Changing a minibinder against a bacterial oxidase

The target was bacterial pyridoxine/pyridoxamine 5'-phosphate oxidase.

Its sequence was: MSNTPEISALRREYVAAGLHRDDMLADPLAQFGEWMQAALQAHPDDATSMTLATADADGWPAARIVLLKRYDADGFCWFTDFRSEKGQHLQQNPQAELMFYWRGLERQVRIRGRVEQLTHADGETYFHQRPRGSQLSAAASTQSHPVDHRTTLEQRVAALDNAHAEGVIPCPETWGGYCLVPQQYEFWQGRENRLHDRFRYILTASGWMLERLQP

The starting minibinder was: RKYYKLFDFKSEEQMREFLKKFLSIYFPDFNLDDFDFDEKETFYLIIYLAMDYDDEIEYFFFKFLN

Folding the sequences together gives this model.
């Protein structure tokens, strides 16, 4: 029974004192790594799924789920068709945000930064880890240009598969990787009774600045 | 040729179940069982869908195979 303002305020302060700045690592990448490790143990089929938010040159947003393939001190990487909406957005506006939601842990992480395109060699590495059918699909899609409209999909895929039957399917120049270089992290930990703890890291000239955010 | 292996499925049945589940989510009015698709036709439908729905297909592979 906490319907008075005074009682409600005490409950907020009591619960808010549960996580301290001293519990957070100085390096947000290390902090993310600890949370990712916990997510992989709890929900390995969901941990690397993330929402990628992008915007066009006019600032209109779009979002979709992609899979985090690599992260390290250089940034957070995913791979896709550069001709997709997210690819077109990033070519017009390199600002983006990644969001991880680990519902079983009551955790969210938001990572904001600027996106850079990875090298073709990086793209090739991940392209060839995909099932061969996926590689054939991507390669055939670059050959379905309007000028070759009479060639059936089956003919195009069969030709590619036969031409490379004992070799490697070349990674299309239209398929590759992006890397978000973080400028801000926000860590959100849910708690019982709809209370939560929020911490934000902002990159400054002297390194990462950590602050606890107010409800 | 064993087409299901090109997507790293264990069997033609697994490839067919993948496609049925994907379609039930993204194209709910389409029922694969209303058509008599063989293994080759099933494979090429996945190829076709992957051209336009690459993100969705890749995500669904991840969820379905794990």
């Amino acid at each position: 029974m906490s319907n008075t303002p005074e009682i409600s305020a005490l409950r907020r302060e009591y619960v808010a004192a549960g996580l301290h700045r001293d519990d957070m690592l100085a390096d947000p990448l290390a902090q993310f790594g600890e949370w990712m490790q916990a997510a992989l143990q709890a929900h390995p089929d969901d941990a690397t799924s993330m929402t990628l938010a992008t915007a066009d040159a006019d600032g209109w947003p779009a979002a979709r789920i992609v899979l985090l393939k690599r992260y390290d001190a250089d940034g957070f990487c995913w791979f896709t068709d550069f001709r997709s909406e997210k690819g077109q957005h990033l070519q017009q506006n390199p600002q983006a945000e990644l969001m991880f939601y680990w519902r079983g842990l009551e955790r969210q992480v938001r990572i904001r930064g600027r996106v850079e395109q990875l090298t073709h060699a990086d793209g090739e590495t991940y392209f060839h880890q995909r099932p061969r059918g996926s590689q054939l699909s991507a390669a055939a899609s670059t050959q379905s240009h309007p000028v070759d409209h009479r060639t059936t999909l089956e003919q195009r895929v069969a030709a590619l598969d036969n031409a490379h039957a004992e070799g490697v399917i070349p990674c299309p120049e239209t398929w590759g990787g992006y890397c978000l270089v973080p400028q801000q992290y926000e860590f959100w930990q849910g708690r019982e009774n709809r209370l939560h703890d929020r911490f934000r890291y902002i990159l400054t000239a002297s390194g990462w600045m950590l602050e606890r955010l107010q409800p | 040729r064993k087409y299901y292996k090109l997507f790293d499925f264990k069997s033609e049945e697994q490839m067919r179940e993948f496609l049925k589940k994907f379609l039930s989510i993204y194209f709910p009015d389409f029922n694969l069982d209303d058509f008599d698709f063989d293994e080759k036709e099933t494979f090429y439908l996945i190829i076709y869908l992957a051209m336009d729905y690459d993100d969705e297909i890749e995500y669904f592979f991840f969820k379905f195979l794990n």

Every structure and binding outcome here was computed by prediction, and none was measured.

The starting design served as the reference until a mutant surpassed it. The first change was Tyr44Phe, in the binder's third helix, where the tyrosine lay against the target's Glu154 and Val157. Predicted binding was essentially unchanged, and the change was not kept. Phenylalanine met the same residues, suggesting that the hydroxyl added little.

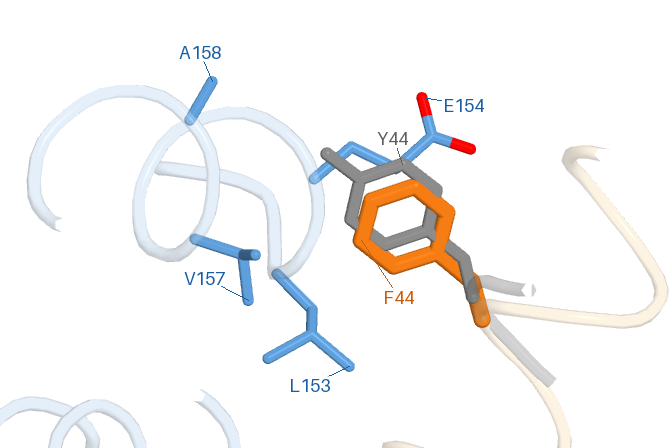
Tyr44Phe is shown near target Glu154 and Val157, with the old side chain gray, the new one orange and the target's residues blue. Here and below, any dashes link polar atoms that lie close in one sampled model; only those that persist from model to model count as bonds in the text.

In the same helix, Ile47His replaced a residue that nestled against the target's Gly133, Ser137 and Leu153 and hydrogen-bonded to Ser137 through its backbone. This mutant was predicted to bind far worse. It could not be placed reliably on the target, but a flat, polar ring plausibly fitted badly where a branched hydrocarbon had been.

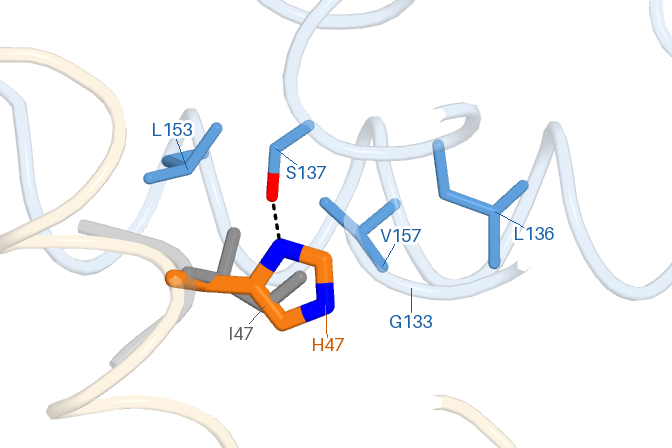
Ile47His appears with target Gly133, Ser137 and Leu153.

Next, Ile47Thr altered that same contact, together with Asp54Asn and Tyr59Phe in the binder's fourth helix. Asp54 had formed a salt bridge with target Arg130, and Tyr59 had rested on target Ile65. The combination was predicted to impair binding severely. No dependable complex emerged, and either lost nonpolar bulk or lost charge could have contributed.

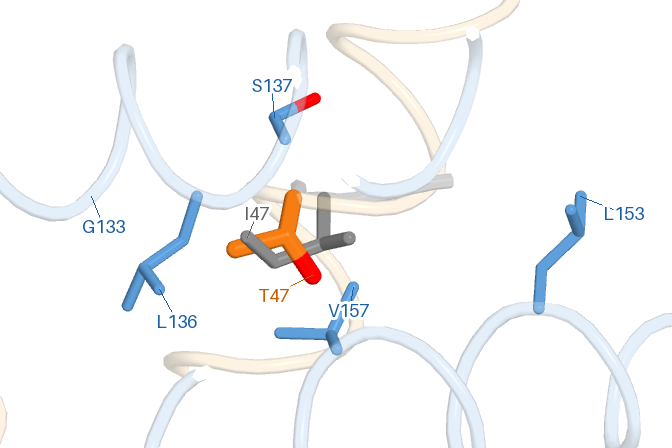
Ile47Thr is drawn beside target Gly133, Ser137 and Leu153.

Another mutant combined Leu32Ile, Met51Ser and Phe62Gln. Leu32, in a loop, had no consistent partner. Met51, in the third helix, touched target Ala140, Ser141 and Leu153, while Phe62, in the fourth, touched target Asp45 and Leu67. Predicted binding stayed about level, and the reference stood. Ser51 hydrogen-bonded to target Ser137 and Ser141, and Gln62 kept the old contacts while bonding to target Thr48 and the Asp45 backbone. These bonds may have offset the lost nonpolar surface.

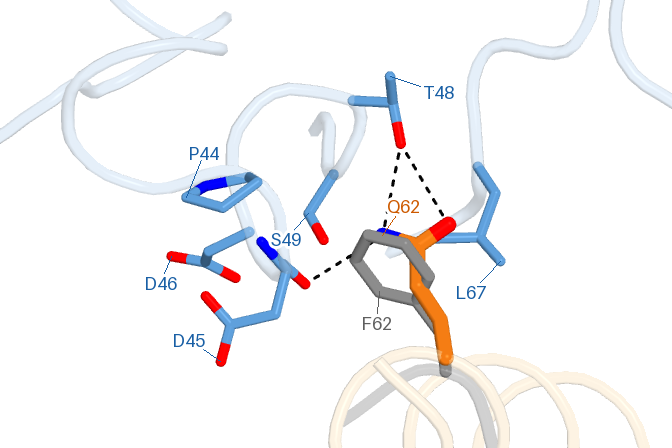
Phe62Gln is shown among target Asp45, Thr48 and Leu67.

Glu58Ile, Phe61His and Lys63Ile all fell in the fourth helix. Glu58 and Lys63 had made salt bridges with the target's Lys69 and Asp46, respectively, while Phe61 only grazed its Ser134. The result was a much poorer predicted binder. Its placement was uncertain, although isoleucine could have sustained neither salt bridge.

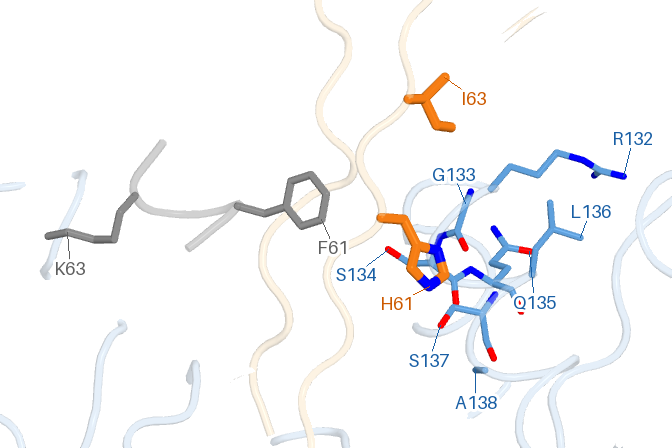
Lys63Ile and Phe61His are overlaid on the reference pose, with target Arg132 through Ala138.

Asp8Ile changed a binder loop residue that leaned on target Pro131. It was predicted to diminish binding sharply. There was no trustworthy pose, and that modest contact hardly explained the loss. Perhaps aspartate helped to shape the loop.

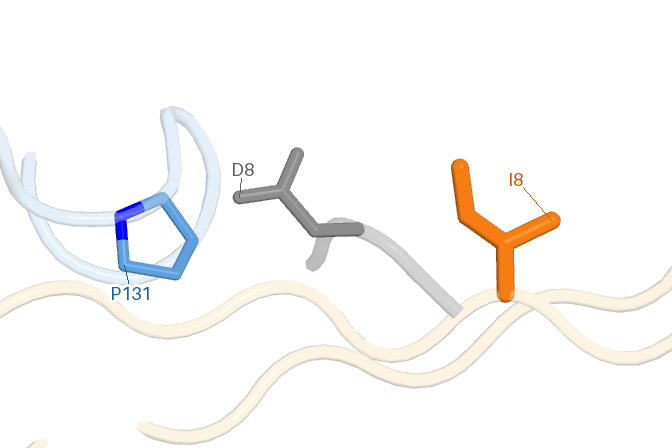
Asp8Ile is laid onto the reference pose beside target Pro131.

Back in the fourth helix came Glu56Pro, Tyr59Leu and Phe62Asn. Glu56 had no lasting target contact, whereas the two rings covered the target's Ile65, Asp45 and Leu67. This mutant was predicted to bind more weakly. Leu59 reached target Ile65, Val66 and Leu67, and Asn62 touched Leu67 and hydrogen-bonded to the Asp45 backbone. With both positions still engaged, proline's tendency to disrupt helices was a plausible cause, though it was not tested alone.

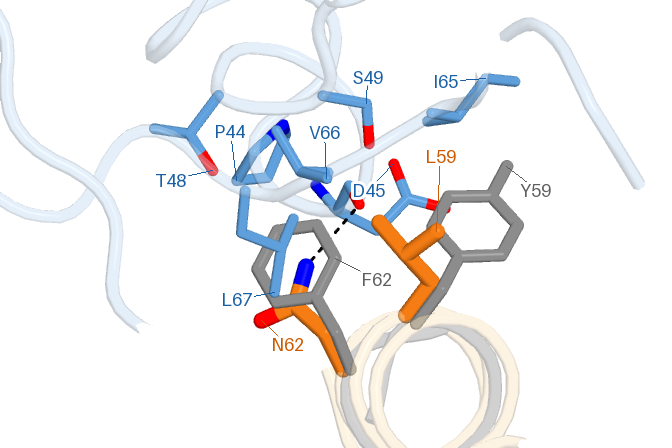
Phe62Asn and Tyr59Leu appear with target Asp45, Ile65, Val66 and Leu67.

Asp8Ile was then joined by Tyr44Met and Met51Gln. On the target, Asp8 had touched Pro131, Tyr44 had touched Glu154 and Val157, and Met51 had touched Ala140, Ser141 and Leu153. Binding was predicted to be far worse. No reliable arrangement was found, and since Asp8Ile alone had done likewise, little could be inferred about its companions.

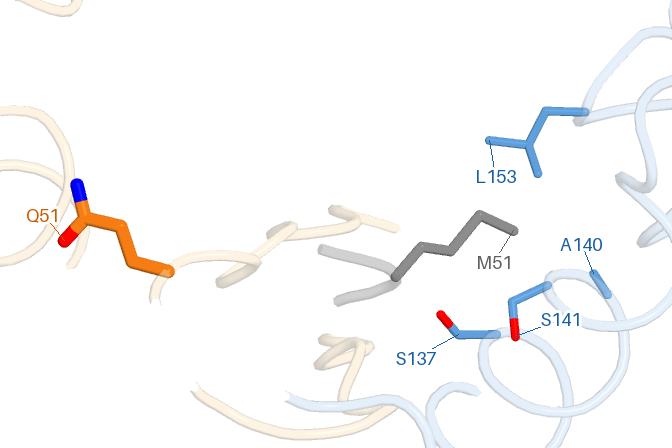
Met51Gln is superimposed on the reference pose near target Ala140, Ser141 and Leu153.

Asp8Ala, Lys40Gln and Tyr59Phe altered the contacts with target Pro131 and Ile65, along with a third-helix lysine that brushed target Glu154. Together they were predicted to impair binding greatly. The pose was unresolved. Losing Asp8 was again a suspect, but the other changes could not be cleared.

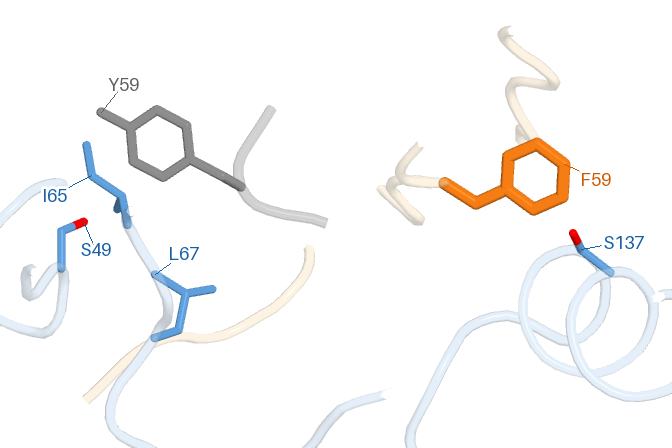
Tyr59Phe is placed on the reference pose beside target Ser49, Ile65 and Leu67.

The next mutant carried Arg1His, Phe7Ile and Asp55Glu. The terminal Arg1 had paired with target Asp161 while sitting near the like charge of target Arg132. Phe7, in the first helix, had covered target Gly133, and Asp55, in the fourth, had bridged to target Lys86. This was a far poorer predicted binder. Without a credible complex, the loss could not be assigned to any one change.

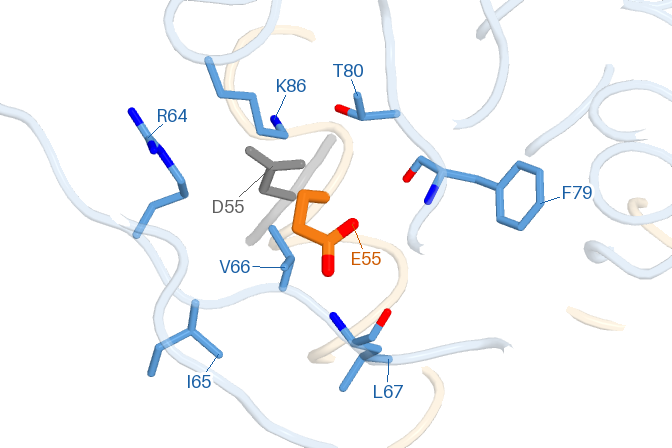
Asp55Glu is overlaid on the reference pose near target Arg64, Thr80 and Lys86.

Asp54Trp on its own replaced the binder's salt-bridge partner for target Arg130. The mutant was predicted to bind much more weakly. Tryptophan lay against target Asp81, Arg130, Ala138 and Trp175, but broader contact apparently could not substitute for a negative charge in this polar region.

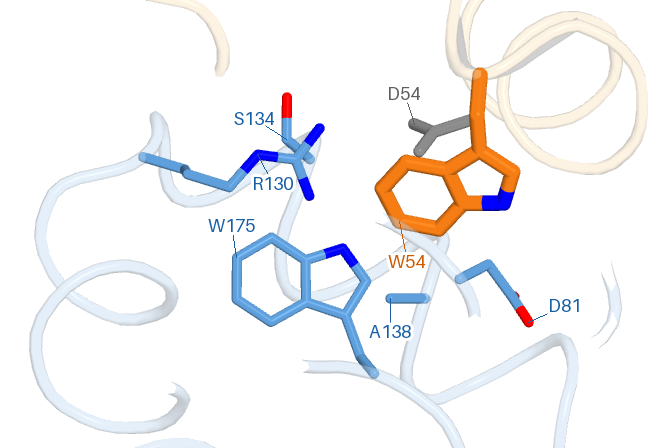
Asp54Trp is shown among target Asp81, Arg130, Ala138 and Trp175.

Arg1Lys, Phe7Thr and Ile47Thr followed. Arg1 had paired with target Asp161, and both Phe7 and Ile47 had met target Gly133, with Ile47 also reaching Ser137 and Leu153. These changes were predicted to diminish binding greatly. The mutant had no well-defined placement. Two small, polar threonines may have covered the target helix too poorly.

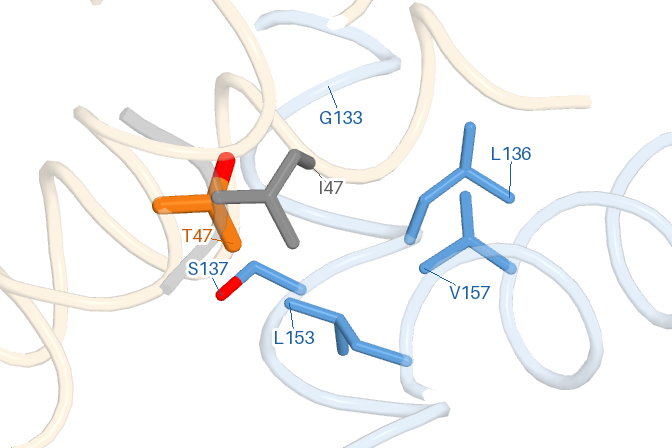
Ile47Thr is laid onto the reference pose with target Gly133, Ser137 and Leu153.

Leu6Gln changed a first-helix residue that lay along target Arg132 and made backbone-to-backbone hydrogen bonds with Arg132 and Gly133. It was predicted to impair binding. Glutamine preserved those contacts and even added a hydrogen bond to Arg132, while binder Met51 lost touch with target Ala140. Possibly the new bond did not repay the cost of drawing a polar amide out of water.

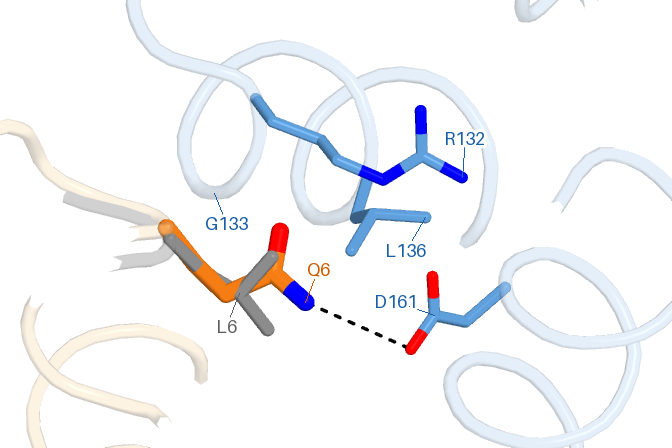
Leu6Gln appears beside target Arg132, Gly133, Leu136 and Asp161.

Glu58Ile was then tried alone, replacing the fourth-helix partner of target Lys69. Binding was predicted to be much worse. No pose could be trusted, but the outcome suggested a need for an acidic side chain here. This change alone could also have accounted for the earlier loss with Phe61His and Lys63Ile.

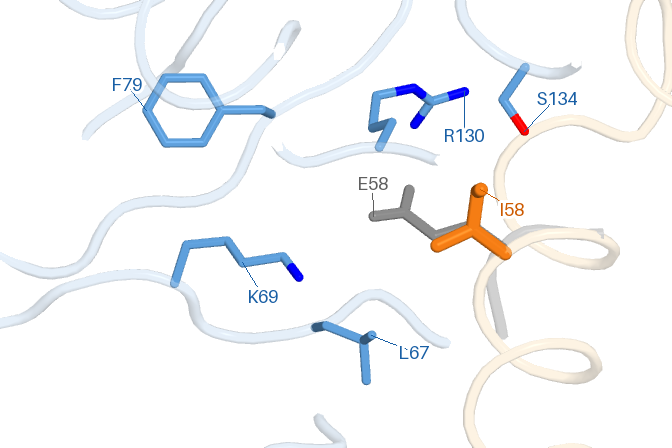
Glu58Ile is drawn with target Leu67, Lys69 and Arg130.

Leu6Phe revisited the leucine that lay along target Arg132 and bonded to the backbone of Arg132 and Gly133. This mutant was predicted to bind more tightly, and it became the reference. The ring retained those contacts and extended to target Leu136 and Asp161. Elsewhere, binder Met51, Asp54 and Asp55 gained hydrogen bonds to target Ser137, Trp175 and Thr80, respectively, while Asp8 slipped off target Pro131. Greater nonpolar coverage was the likely benefit, which would also fit the loss with glutamine.

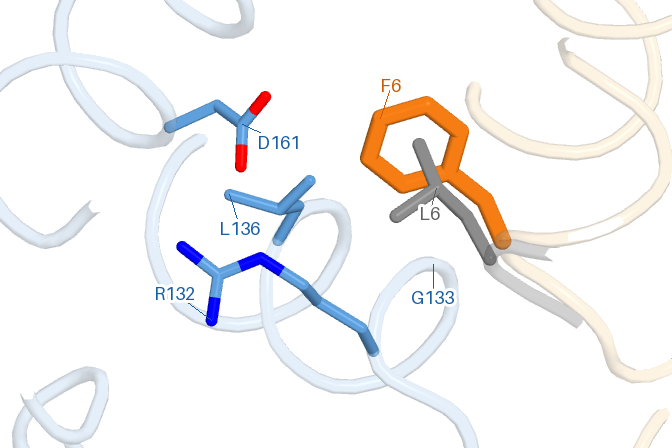
Leu6Phe appears beside target Arg132, Gly133, Leu136 and Asp161.

With Phe6 in place came Tyr44Phe, Met51Ile and Asp54Glu. Tyr44 had rested on target Glu154 and Val157. Met51 had touched target Ala140, Ser141 and Leu153, with a backbone bond to Ser137, and Asp54 had engaged target Arg130 and Trp175. The trio was predicted to improve binding, and all three were carried into the new reference.

Phe44 kept the same partners, and Ile51 settled against target Ser137, Ser141 and Leu153. Glu54 now formed a salt bridge with target Lys86 and hydrogen bonds with Thr80, Trp175 and the Asp81 backbone. Binder Glu58 took over target Arg130, and binder Lys63 gained a bridge to target Asp45, although some polar links disappeared, including one from binder Lys40 to target Glu154. Glutamate's longer reach may have allowed a better charge network. Tyr44Phe had earlier been neutral, but neither of the other changes was isolated.

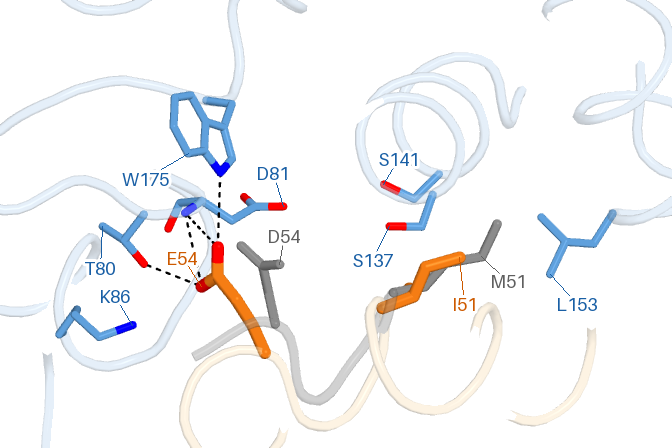
Met51Ile and Asp54Glu are shown with target Thr80, Lys86, Ser141, Leu153 and Trp175.

Phe44Ser, Tyr48Val and Ile51Asn altered one face of the third helix. Phe44 had covered target Glu154 and Val157, while Tyr48 and Ile51 shared target Leu153. The mutant was predicted to bind far more weakly than the reference. Ser44 and Asn51 hydrogen-bonded to target Glu154 and Ser141, respectively, and Val48 touched target Arg150 and Leu153, but position 44 no longer reached Val157. The new bonds probably could not compensate for so much lost nonpolar bulk.

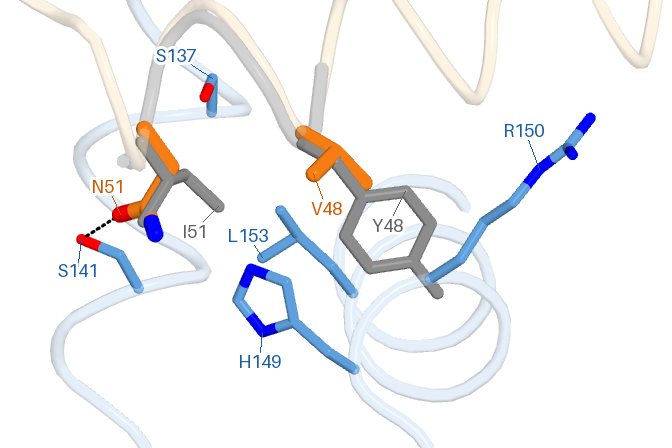
Ile51Asn and Tyr48Val are drawn near target Ser141, Arg150 and Leu153.

Ala50Asp changed a third-helix residue that only skimmed target Ser137. It was predicted to diminish binding drastically. No convincing complex was obtained. There may have been too little room, or too little water, for a charged group so near the target.

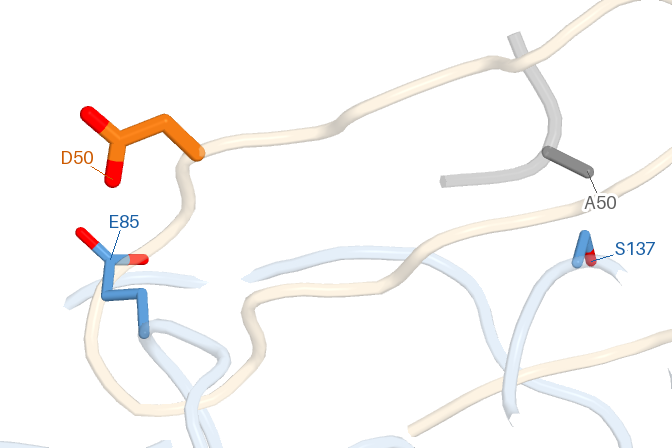
Ala50Asp is overlaid on the reference pose beside target Glu85 and Ser137.

The best design therefore carried Leu6Phe, Tyr44Phe, Met51Ile and Asp54Glu, and it was predicted to bind far better than the start, with a confidently modelled interface.

Its sequence was: RKYYKFFDFKSEEQMREFLKKFLSIYFPDFNLDDFDFDEKETFFLIIYLAIDYEDEIEYFFFKFLN

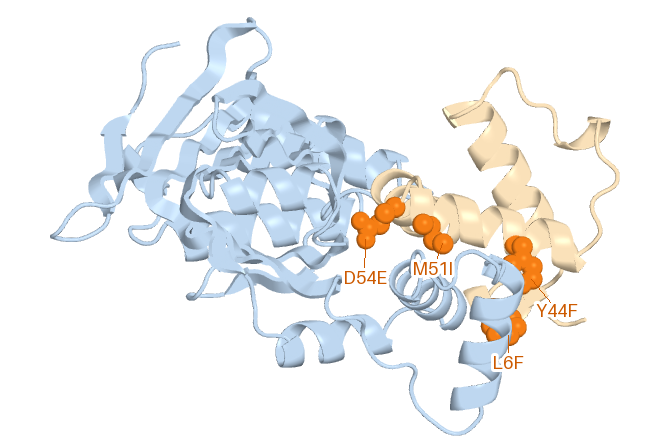
The whole final complex is shown with the target pale blue, the binder pale orange and the side chains that differ from the start as orange spheres.

So what did this target want from a binder? The predictions favored nonpolar cover over the target helices bearing Gly133 and Leu153. On the binder, that meant an aromatic ring at position 6 with its backbone bonds intact, isoleucine at 47, and either tyrosine or phenylalanine at 44. Phe7, Tyr48 and Ile51 completed this surface, though none was tested alone, and serine at 51 was tolerated in one combination.

Along the binder's fourth helix, the predictions favored complementary charge. Acidic residues at 54, 55 and 58 faced the target's Lys86 and Arg130, and Lys63 faced its Asp45 and Asp46. Nearby, binder Tyr59 and Phe62 covered target Ile65 and Leu67. Single changes supported the need for an acid most directly at 54 and 58.

The changes to avoid, by these predictions, were hydrophobic replacements for those two acids or for Asp8, polar side chains at 6 or 47, aspartate in place of the small Ala50, and wholesale loss of nonpolar bulk from the third helix. Extra hydrogen bonds or broader contact did not by themselves make a better predicted binder.